# Interface mutations in a minibinder against a Clostridium phosphoesterase

The target was a phosphoesterase from Clostridium, or possibly one domain of it.

Target sequence: MKIGVLSDSHGNVTSIERAIKALEECNIIYHLGDYIRDLKLIKDRLGLPMIAIRGNCDLHSEGIKEVVERVEGVNIFLTHGDRYDVKFNLFKLRYKAMETNSSLVLYGHTHIGKIEKEEGIYYVNPGSVAEPRGSSKATIAIIEINEGVIKPELVEI

Starting binder: SRLEEDRAIFAEARERLSLEQFVRFLRANLGEDIYVPSPESLSGLSPEEQDRVLAEMERKWRERVAQ

The predicted pose of the binder on its target:
Amino acid sequence: MKIGVLSDSHGNVTSIERAIKALEECNIIYHLGDYIRDLKLIKDRLGLPMIAIRGNCDLHSEGIKEVVERVEGVNIFLTHGDRYDVKFNLFKLRYKAMETNSSLVLYGHTHIGKIEKEEGIYYVNPGSVAEPRGSSKATIAIIEINEGVIKPELVEI
Amino acid sequence: SRLEEDRAIFAEARERLSLEQFVRFLRANLGEDIYVPSPESLSGLSPEEQDRVLAEMERKWRERVAQ
């Protein structure tokens, strides 16, 4: 199972088109928010199953704010991250990861791509497709899950 | 405040997580330099002794976040 994860695309069509190129081999797409509506272009081009998470800039959206997905025996916690203060540290996410028995936590909001492993749990931020911050690059995450084995990777777009 | 929210989260974690989950949570937040007893070691203690050990872990966490 190959999961494409992107976040913080902010309506930038050019950046989304580059992300689509990198997502072509994926089986499912997760968008972690800001802006959920950017998924329309991705859906029209790829026709893949998709889950969208409401970000702090997705005003008046009917989208979900968080969810636990199960893929090949792995529980995955999906959030935009703004509700968990991820710009300061991961303390609140660590609790949610334990509470949900998740081995993979996907979050955004910081616009900084990052992969961390802690106590057997992966915390993956795909970065921003459109507006990377600091010295970071515009990225997505590609996550392979095979028989419970998780292999995350950041991919520059 | 964020400190009050974090303390409330810590208390909720103590109440709602299994002992194994809570030991993992402690290790993630205290780092490698602070020994956290195994779930097996803790489960062998009396309830009062277990509470004392876990209260000491919380105290060390509070010291760390206060810095």

All structures and outcomes here were computed by a structure prediction model rather than measured, and real binding may differ.

## Around the target's Tyr95 and Glu99

The first candidate was L17I/R27H. The binder's Leu17, in the loop between its first two helices, rested against the target's Tyr95, Met98 and Glu99, while Arg27 in helix 2 met the target's Glu119. Predicted binding was greatly reduced, and the model could not place the binder reliably. Isoleucine branches nearer the backbone than leucine, and histidine is shorter than arginine and mostly uncharged, so either could have spoiled the fit.

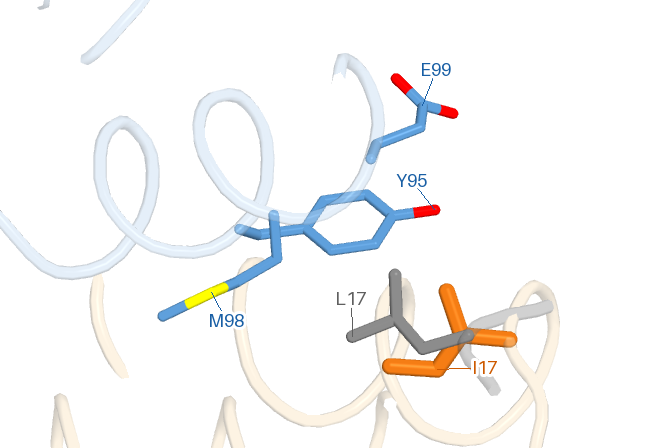
L17I superimposed on the earlier pose, with the old side chain gray, the new one orange and the target's Tyr95, Met98 and Glu99 blue. Dashes in these pictures mark polar contacts in a single prediction; a bond that most other predictions lack is treated as absent in the text.

I9F/L17I/A28I/N29V changed the binder's Leu17 along with Ile9, which lay against the target's Phe91 and Tyr95. Of the other binder residues, Ala28 grazed the target's Arg94, Glu118 and Glu119, and Asn29 touched Phe91 and hydrogen-bonded to Arg94. A large predicted loss followed, with no dependable placement. Added bulk may have crowded the interface, and valine cannot form a side-chain hydrogen bond.

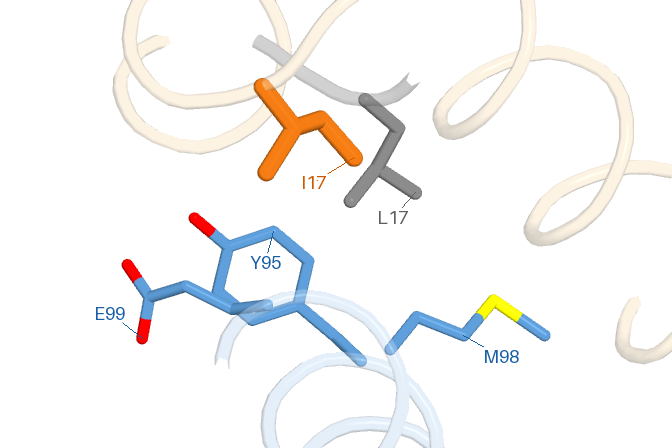
L17I beside the target's Tyr95, Met98 and Glu99.

A13M/R16K altered helix 1, where the binder's Ala13 sat against the target's Tyr95 and Arg16 formed a salt bridge with the target's Glu99. The modelled interface deteriorated sharply and its geometry became uncertain. Lysine kept the charge, so a lack of room for methionine was a plausible, though unproven, cause.

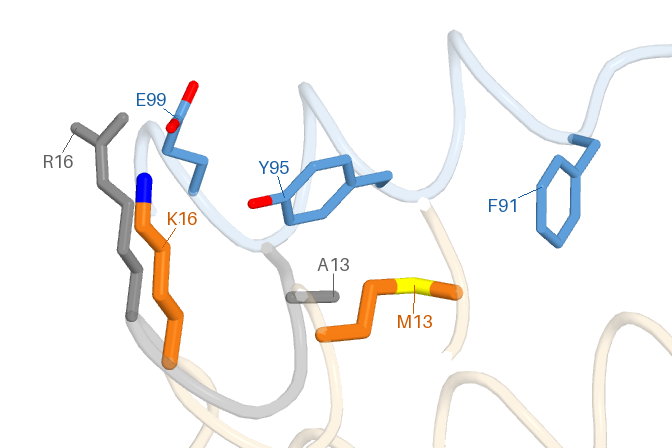
A13M and R16K with the target's Phe91, Tyr95 and Glu99.

E12Q/L17F/R27Q revisited the binder's Leu17 and Arg27 and also replaced Glu12, which touched and hydrogen-bonded to the target's Tyr95 while lying near the like-charged Glu99. Predicted binding was reduced, and no trustworthy pose emerged. Any relief of charge repulsion may have been outweighed by a weaker hydrogen bond, a bulkier loop residue or the lost positive charge near the target's Glu119.

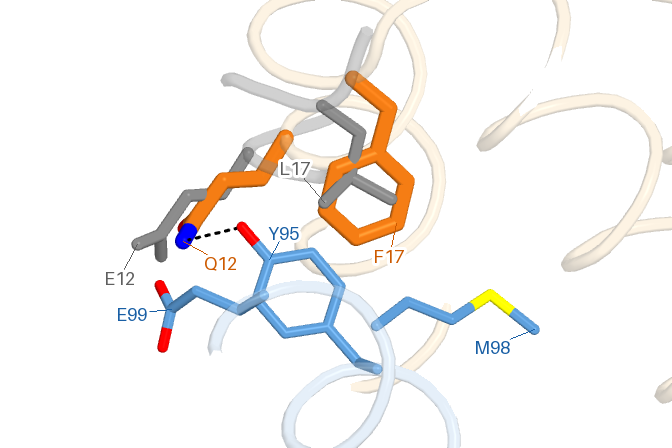
L17F and E12Q near the target's Tyr95, Met98 and Glu99.

R2A/L17I paired the isoleucine in the loop with a shortening of the binder's Arg2, which leaned on the target's Phe88. The predicted loss was large, leaving the binder's position unresolved. L17I had now appeared with different partners in three heavy losses, which made it suspect without isolating it.

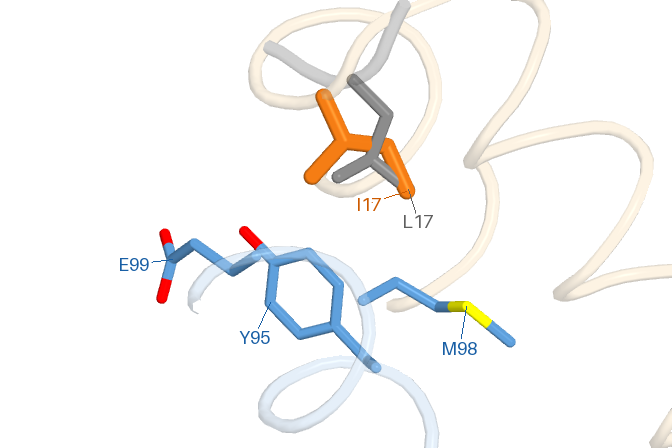
L17I next to the target's Tyr95, Met98 and Glu99.

## The binder's first helix and its neighbors

E5R/D6Y replaced adjacent acidic residues of the binder. Glu5 formed a salt bridge with the target's Lys92 but lay close to its Asp85, and Asp6 touched the target's Phe91. The modelled interface deteriorated badly, yielding no reliable pose. Arginine might have suited Asp85 but would repel Lys92, and tyrosine may have been too large beside Phe91.

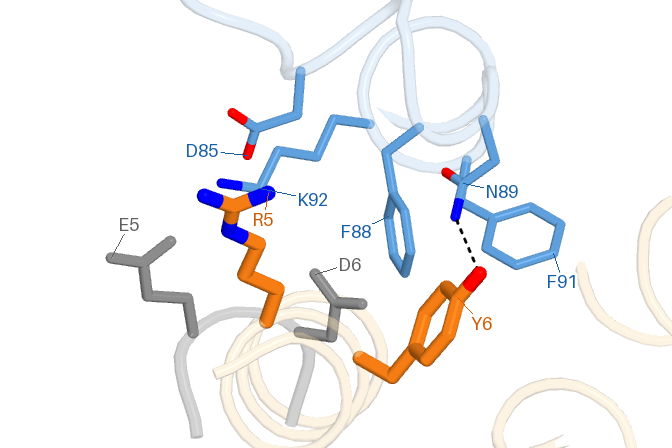
D6Y and E5R among the target's Asp85, Phe88, Asn89, Phe91 and Lys92.

I9T/N29S/E32P changed the binder's Ile9, against the target's Phe91 and Tyr95; Asn29, against the target's Phe91 and Arg94; and Glu32, a loop residue without steady target contact. Predicted binding was improved, and this candidate became the incumbent. Thr9 kept the aromatic contacts and also met the target's Lys92, Ser29 only brushed its partners, and Pro32 stayed clear. The binder's Arg16 lost its salt bridge. Smaller side chains may have eased the fit around Phe91, or proline may have stiffened the loop.

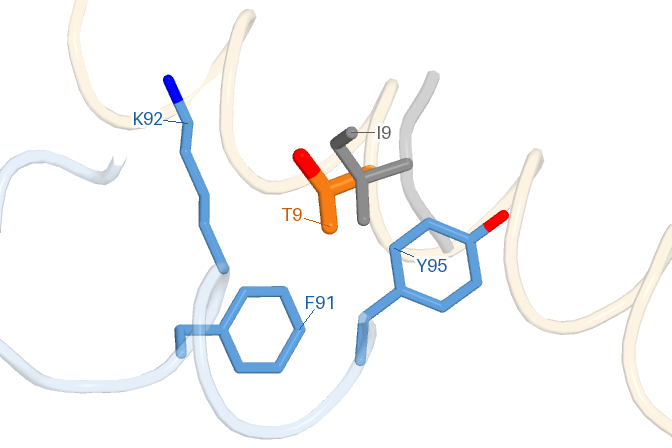
I9T with the target's Phe91, Lys92 and Tyr95.

R2Q/E5D/A13T/R16K was built on that incumbent. There the binder's Arg2 touched the target's Phe88 and paired with Asp85, though close to the like-charged Lys92. Binder Glu5 still bridged to the target's Lys92, Ala13 met its Tyr95, and Arg16 only skimmed that ring. The result was a large predicted loss and an uncertain placement. Neutral glutamine and shorter aspartate could each have disrupted a salt bridge, and position 13 had again been enlarged.

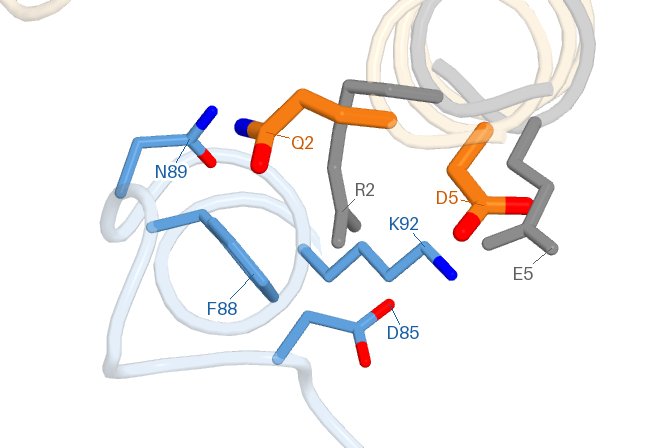
R2Q and E5D near the target's Asp85, Phe88, Asn89 and Lys92.

## From the target's Phe91 to Glu119

L17Q/R24K changed the binder's Leu17, still against the target's Tyr95, Met98 and Glu99, and Arg24, which touched the target's Met98 and Ile121 and hydrogen-bonded to the backbone of Glu119. Predicted binding was strongly reduced, with no credible pose. Glutamine put a polar group on a largely hydrophobic patch, and lysine lacks arginine's reach and its flat hydrogen-bonding group; either may have mattered.

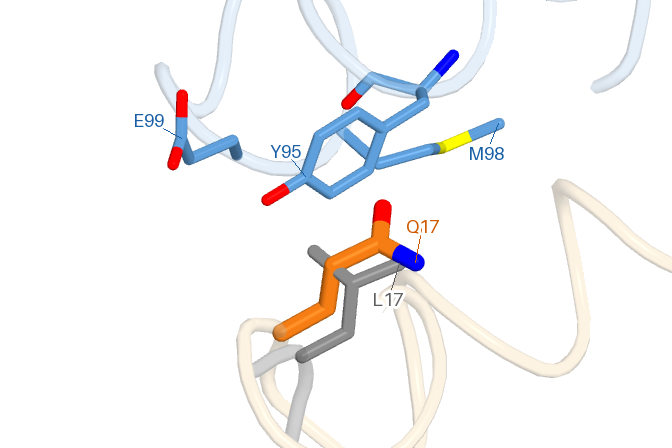
L17Q superimposed on the earlier pose, beside the target's Tyr95, Met98 and Glu99.

R24L/R27E replaced both binder arginines that faced the target's Glu119. The modelled interface deteriorated severely, and the binder could not be positioned with confidence. Leucine cannot donate a side-chain hydrogen bond, and glutamate would probably be repelled by this acidic loop.

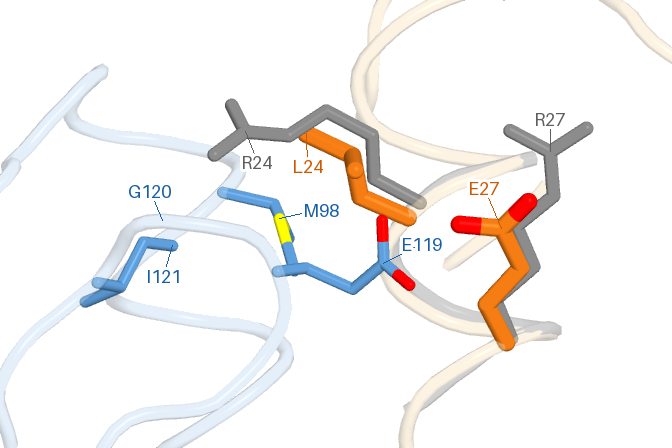
R24L and R27E superimposed on the earlier pose, with the target's Met98, Glu119, Gly120 and Ile121.

D6E/F10L/R16K/V36T changed the binder's Asp6 and Phe10, both against the target's Phe91, together with Arg16, which skimmed the target's Tyr95, and Val36, which had no steady contact. This gave a predicted gain and a new incumbent. Glu6 and Leu10 both touched Phe91, and Glu6 added a hydrogen bond to the target's Asn89, probably through its longer reach. Lys16 remained marginal and Thr36 stayed off the target. The binder's Arg24 and Arg27 now formed salt bridges with the target's Glu119. No single mutation could be credited, but R16K was evidently tolerable in this setting.

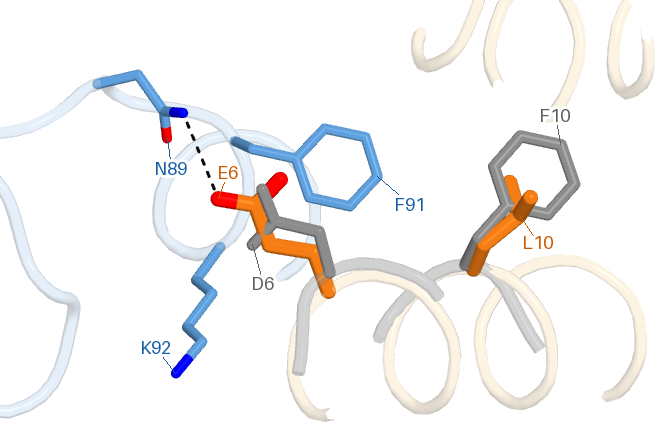
D6E and F10L with the target's Asn89, Phe91 and Lys92.

Q21I/R24D/F25W altered the binder's second helix. Gln21 hydrogen-bonded to the target's Asn101 and Met98 backbone, Arg24 touched the target's Met98 and bridged to Glu119, and Phe25 nestled among the target's Phe91, Arg94, Tyr95 and Met98. Predicted binding was greatly reduced, and no reliable arrangement was found. Lost hydrogen bonds, a reversed charge and an oversized ring were all possible causes.

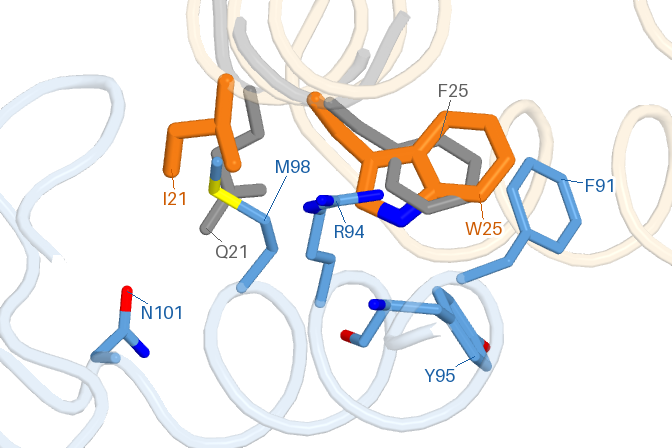
F25W and Q21I superimposed on the earlier pose, among the target's Phe91, Arg94, Tyr95, Met98 and Asn101.

R24N/F25I changed the same binder arginine and phenylalanine while retaining Gln21. A large predicted loss resulted, again with the pose in doubt. Asparagine could not maintain the salt bridge, and isoleucine probably filled the site less well than a flat aromatic ring.

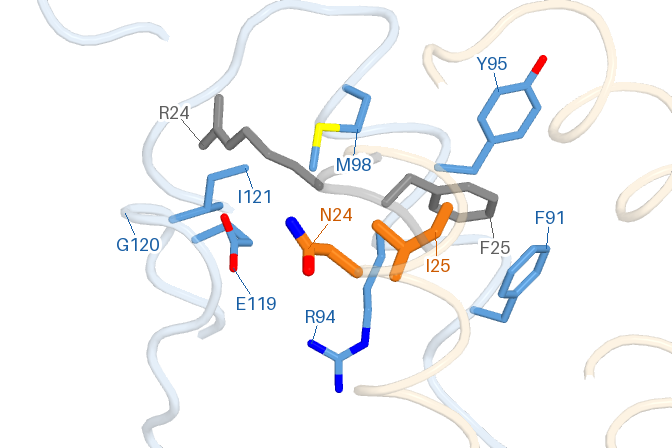
F25I and R24N with the target's Phe91, Arg94, Tyr95, Met98, Glu119, Gly120 and Ile121.

## The rim and outer surface of the binder

V23Y/Y35P replaced the binder's Val23 in helix 2 and Tyr35 in a loop, neither in steady contact with the target. The modelled interface improved, making this the incumbent. The new residues also stayed clear of the target, so contacts did not explain the gain. An effect on the binder's own fold was possible.

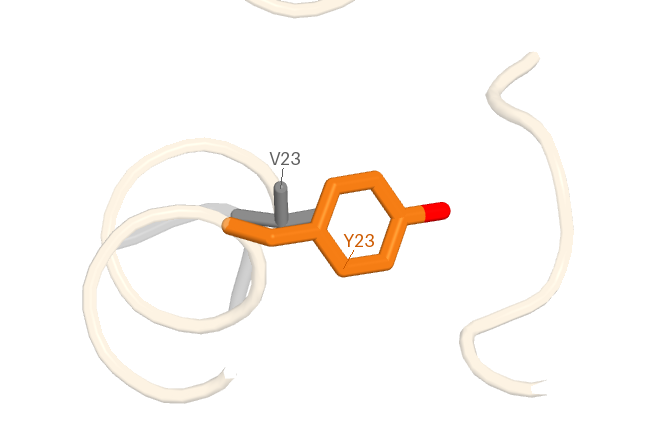
V23Y, with no target residue close enough to be drawn.

R2I/R27V changed the binder's Arg2, then touching the target's Phe88, and Arg27, which bridged to the target's Glu119. Predicted binding was sharply reduced. Ile2 met the target's Asp85 and Phe88, and Val27 still touched Glu119, but without the salt bridge. Elsewhere, the binder's Leu10 regained contact with the target's Phe91, and Arg24 hydrogen-bonded to the Glu119 backbone. These contacts apparently could not make up for placing hydrophobic side chains beside acidic ones.

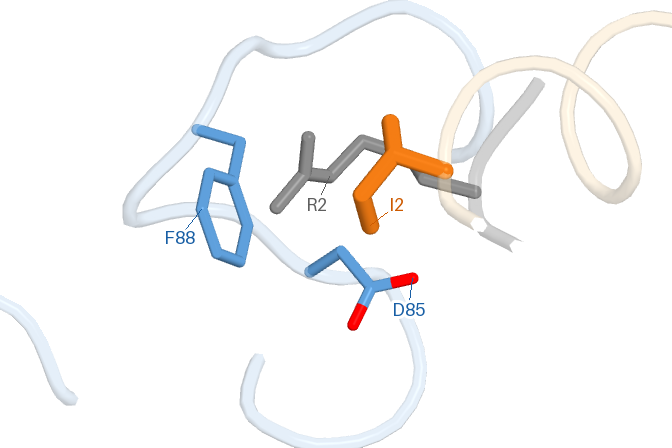
R2I beside the target's Asp85 and Phe88.

R7F/R64K changed the binder's Arg7 in helix 1 and Arg64 in helix 4, both without steady target contact. A predicted gain made this candidate the incumbent. Neither new side chain engaged the target, although the binder's Arg24 gained a hydrogen bond to the backbone of the target's Glu119. Any benefit was presumably indirect.

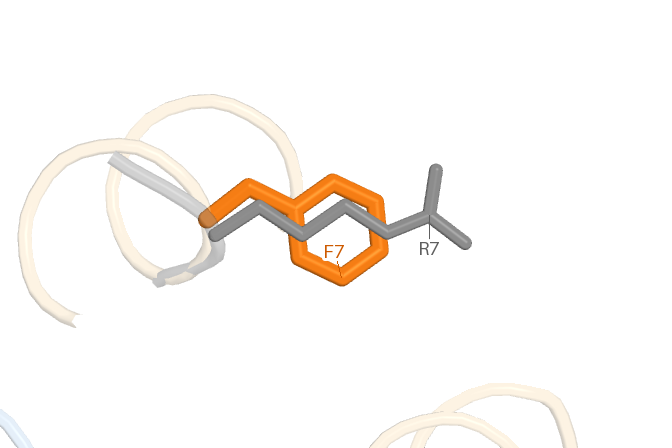
R7F, with no target residue near enough to be shown.

## The complex as a whole

The best design was this last incumbent, which combined I9T/N29S/E32P, D6E/F10L/R16K/V36T, V23Y/Y35P and R7F/R64K. Its interface was modelled with confidence, and predicted binding was greatly improved over the start.

Final binder: SRLEEEFATLAEAREKLSLEQFYRFLRASLGPDIPTPSPESLSGLSPEEQDRVLAEMERKWREKVAQ

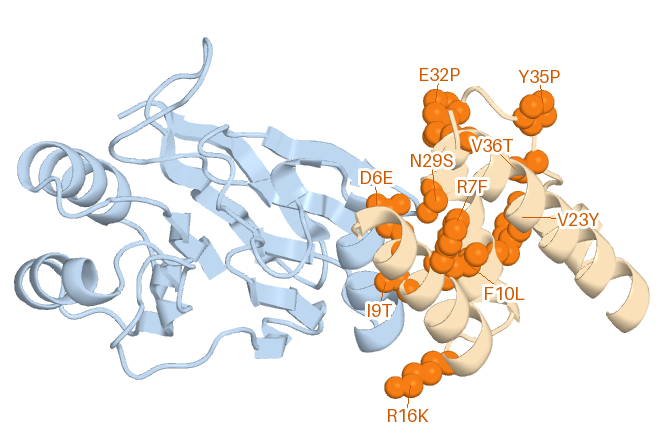
The whole final complex, with the target pale blue, the binder pale orange and the side chains that differ from the start as orange spheres.

## What the predictions favor at this site

Every candidate carried several mutations, so these preferences were inferred from combinations. The predictions favored covering the target's Phe91, Tyr95 and Met98 with closely fitting binder side chains: phenylalanine at 25, leucine at 17, alanine at 13 and compact threonine at 9. The binder's Trp61, never varied, also rested on Phe91, and its Ala28 and Ser29 met the target's Arg94, the serine through a hydrogen bond.

Around this core, the predictions favored matched polar groups. The binder's Arg24 and Arg27 paired with the target's Glu119, and Glu5 with the target's Lys92. Binder Glu6, Glu12 and Gln21 hydrogen-bonded to the target's Asn89, Tyr95 and Asn101, respectively, and binder Arg2 lay against the target's Phe88.

The predictions argued against replacing the binder's Leu17, Phe25 or the arginines at 2, 24 and 27, against reversing the charge at 5, and against adding bulk at 6, 9 or 13 on the scale of an aromatic ring or methionine. Even conservative swaps appeared in predicted losses, whereas every gain included a mutation away from the target, making the binder's loops and outer positions promising places to vary.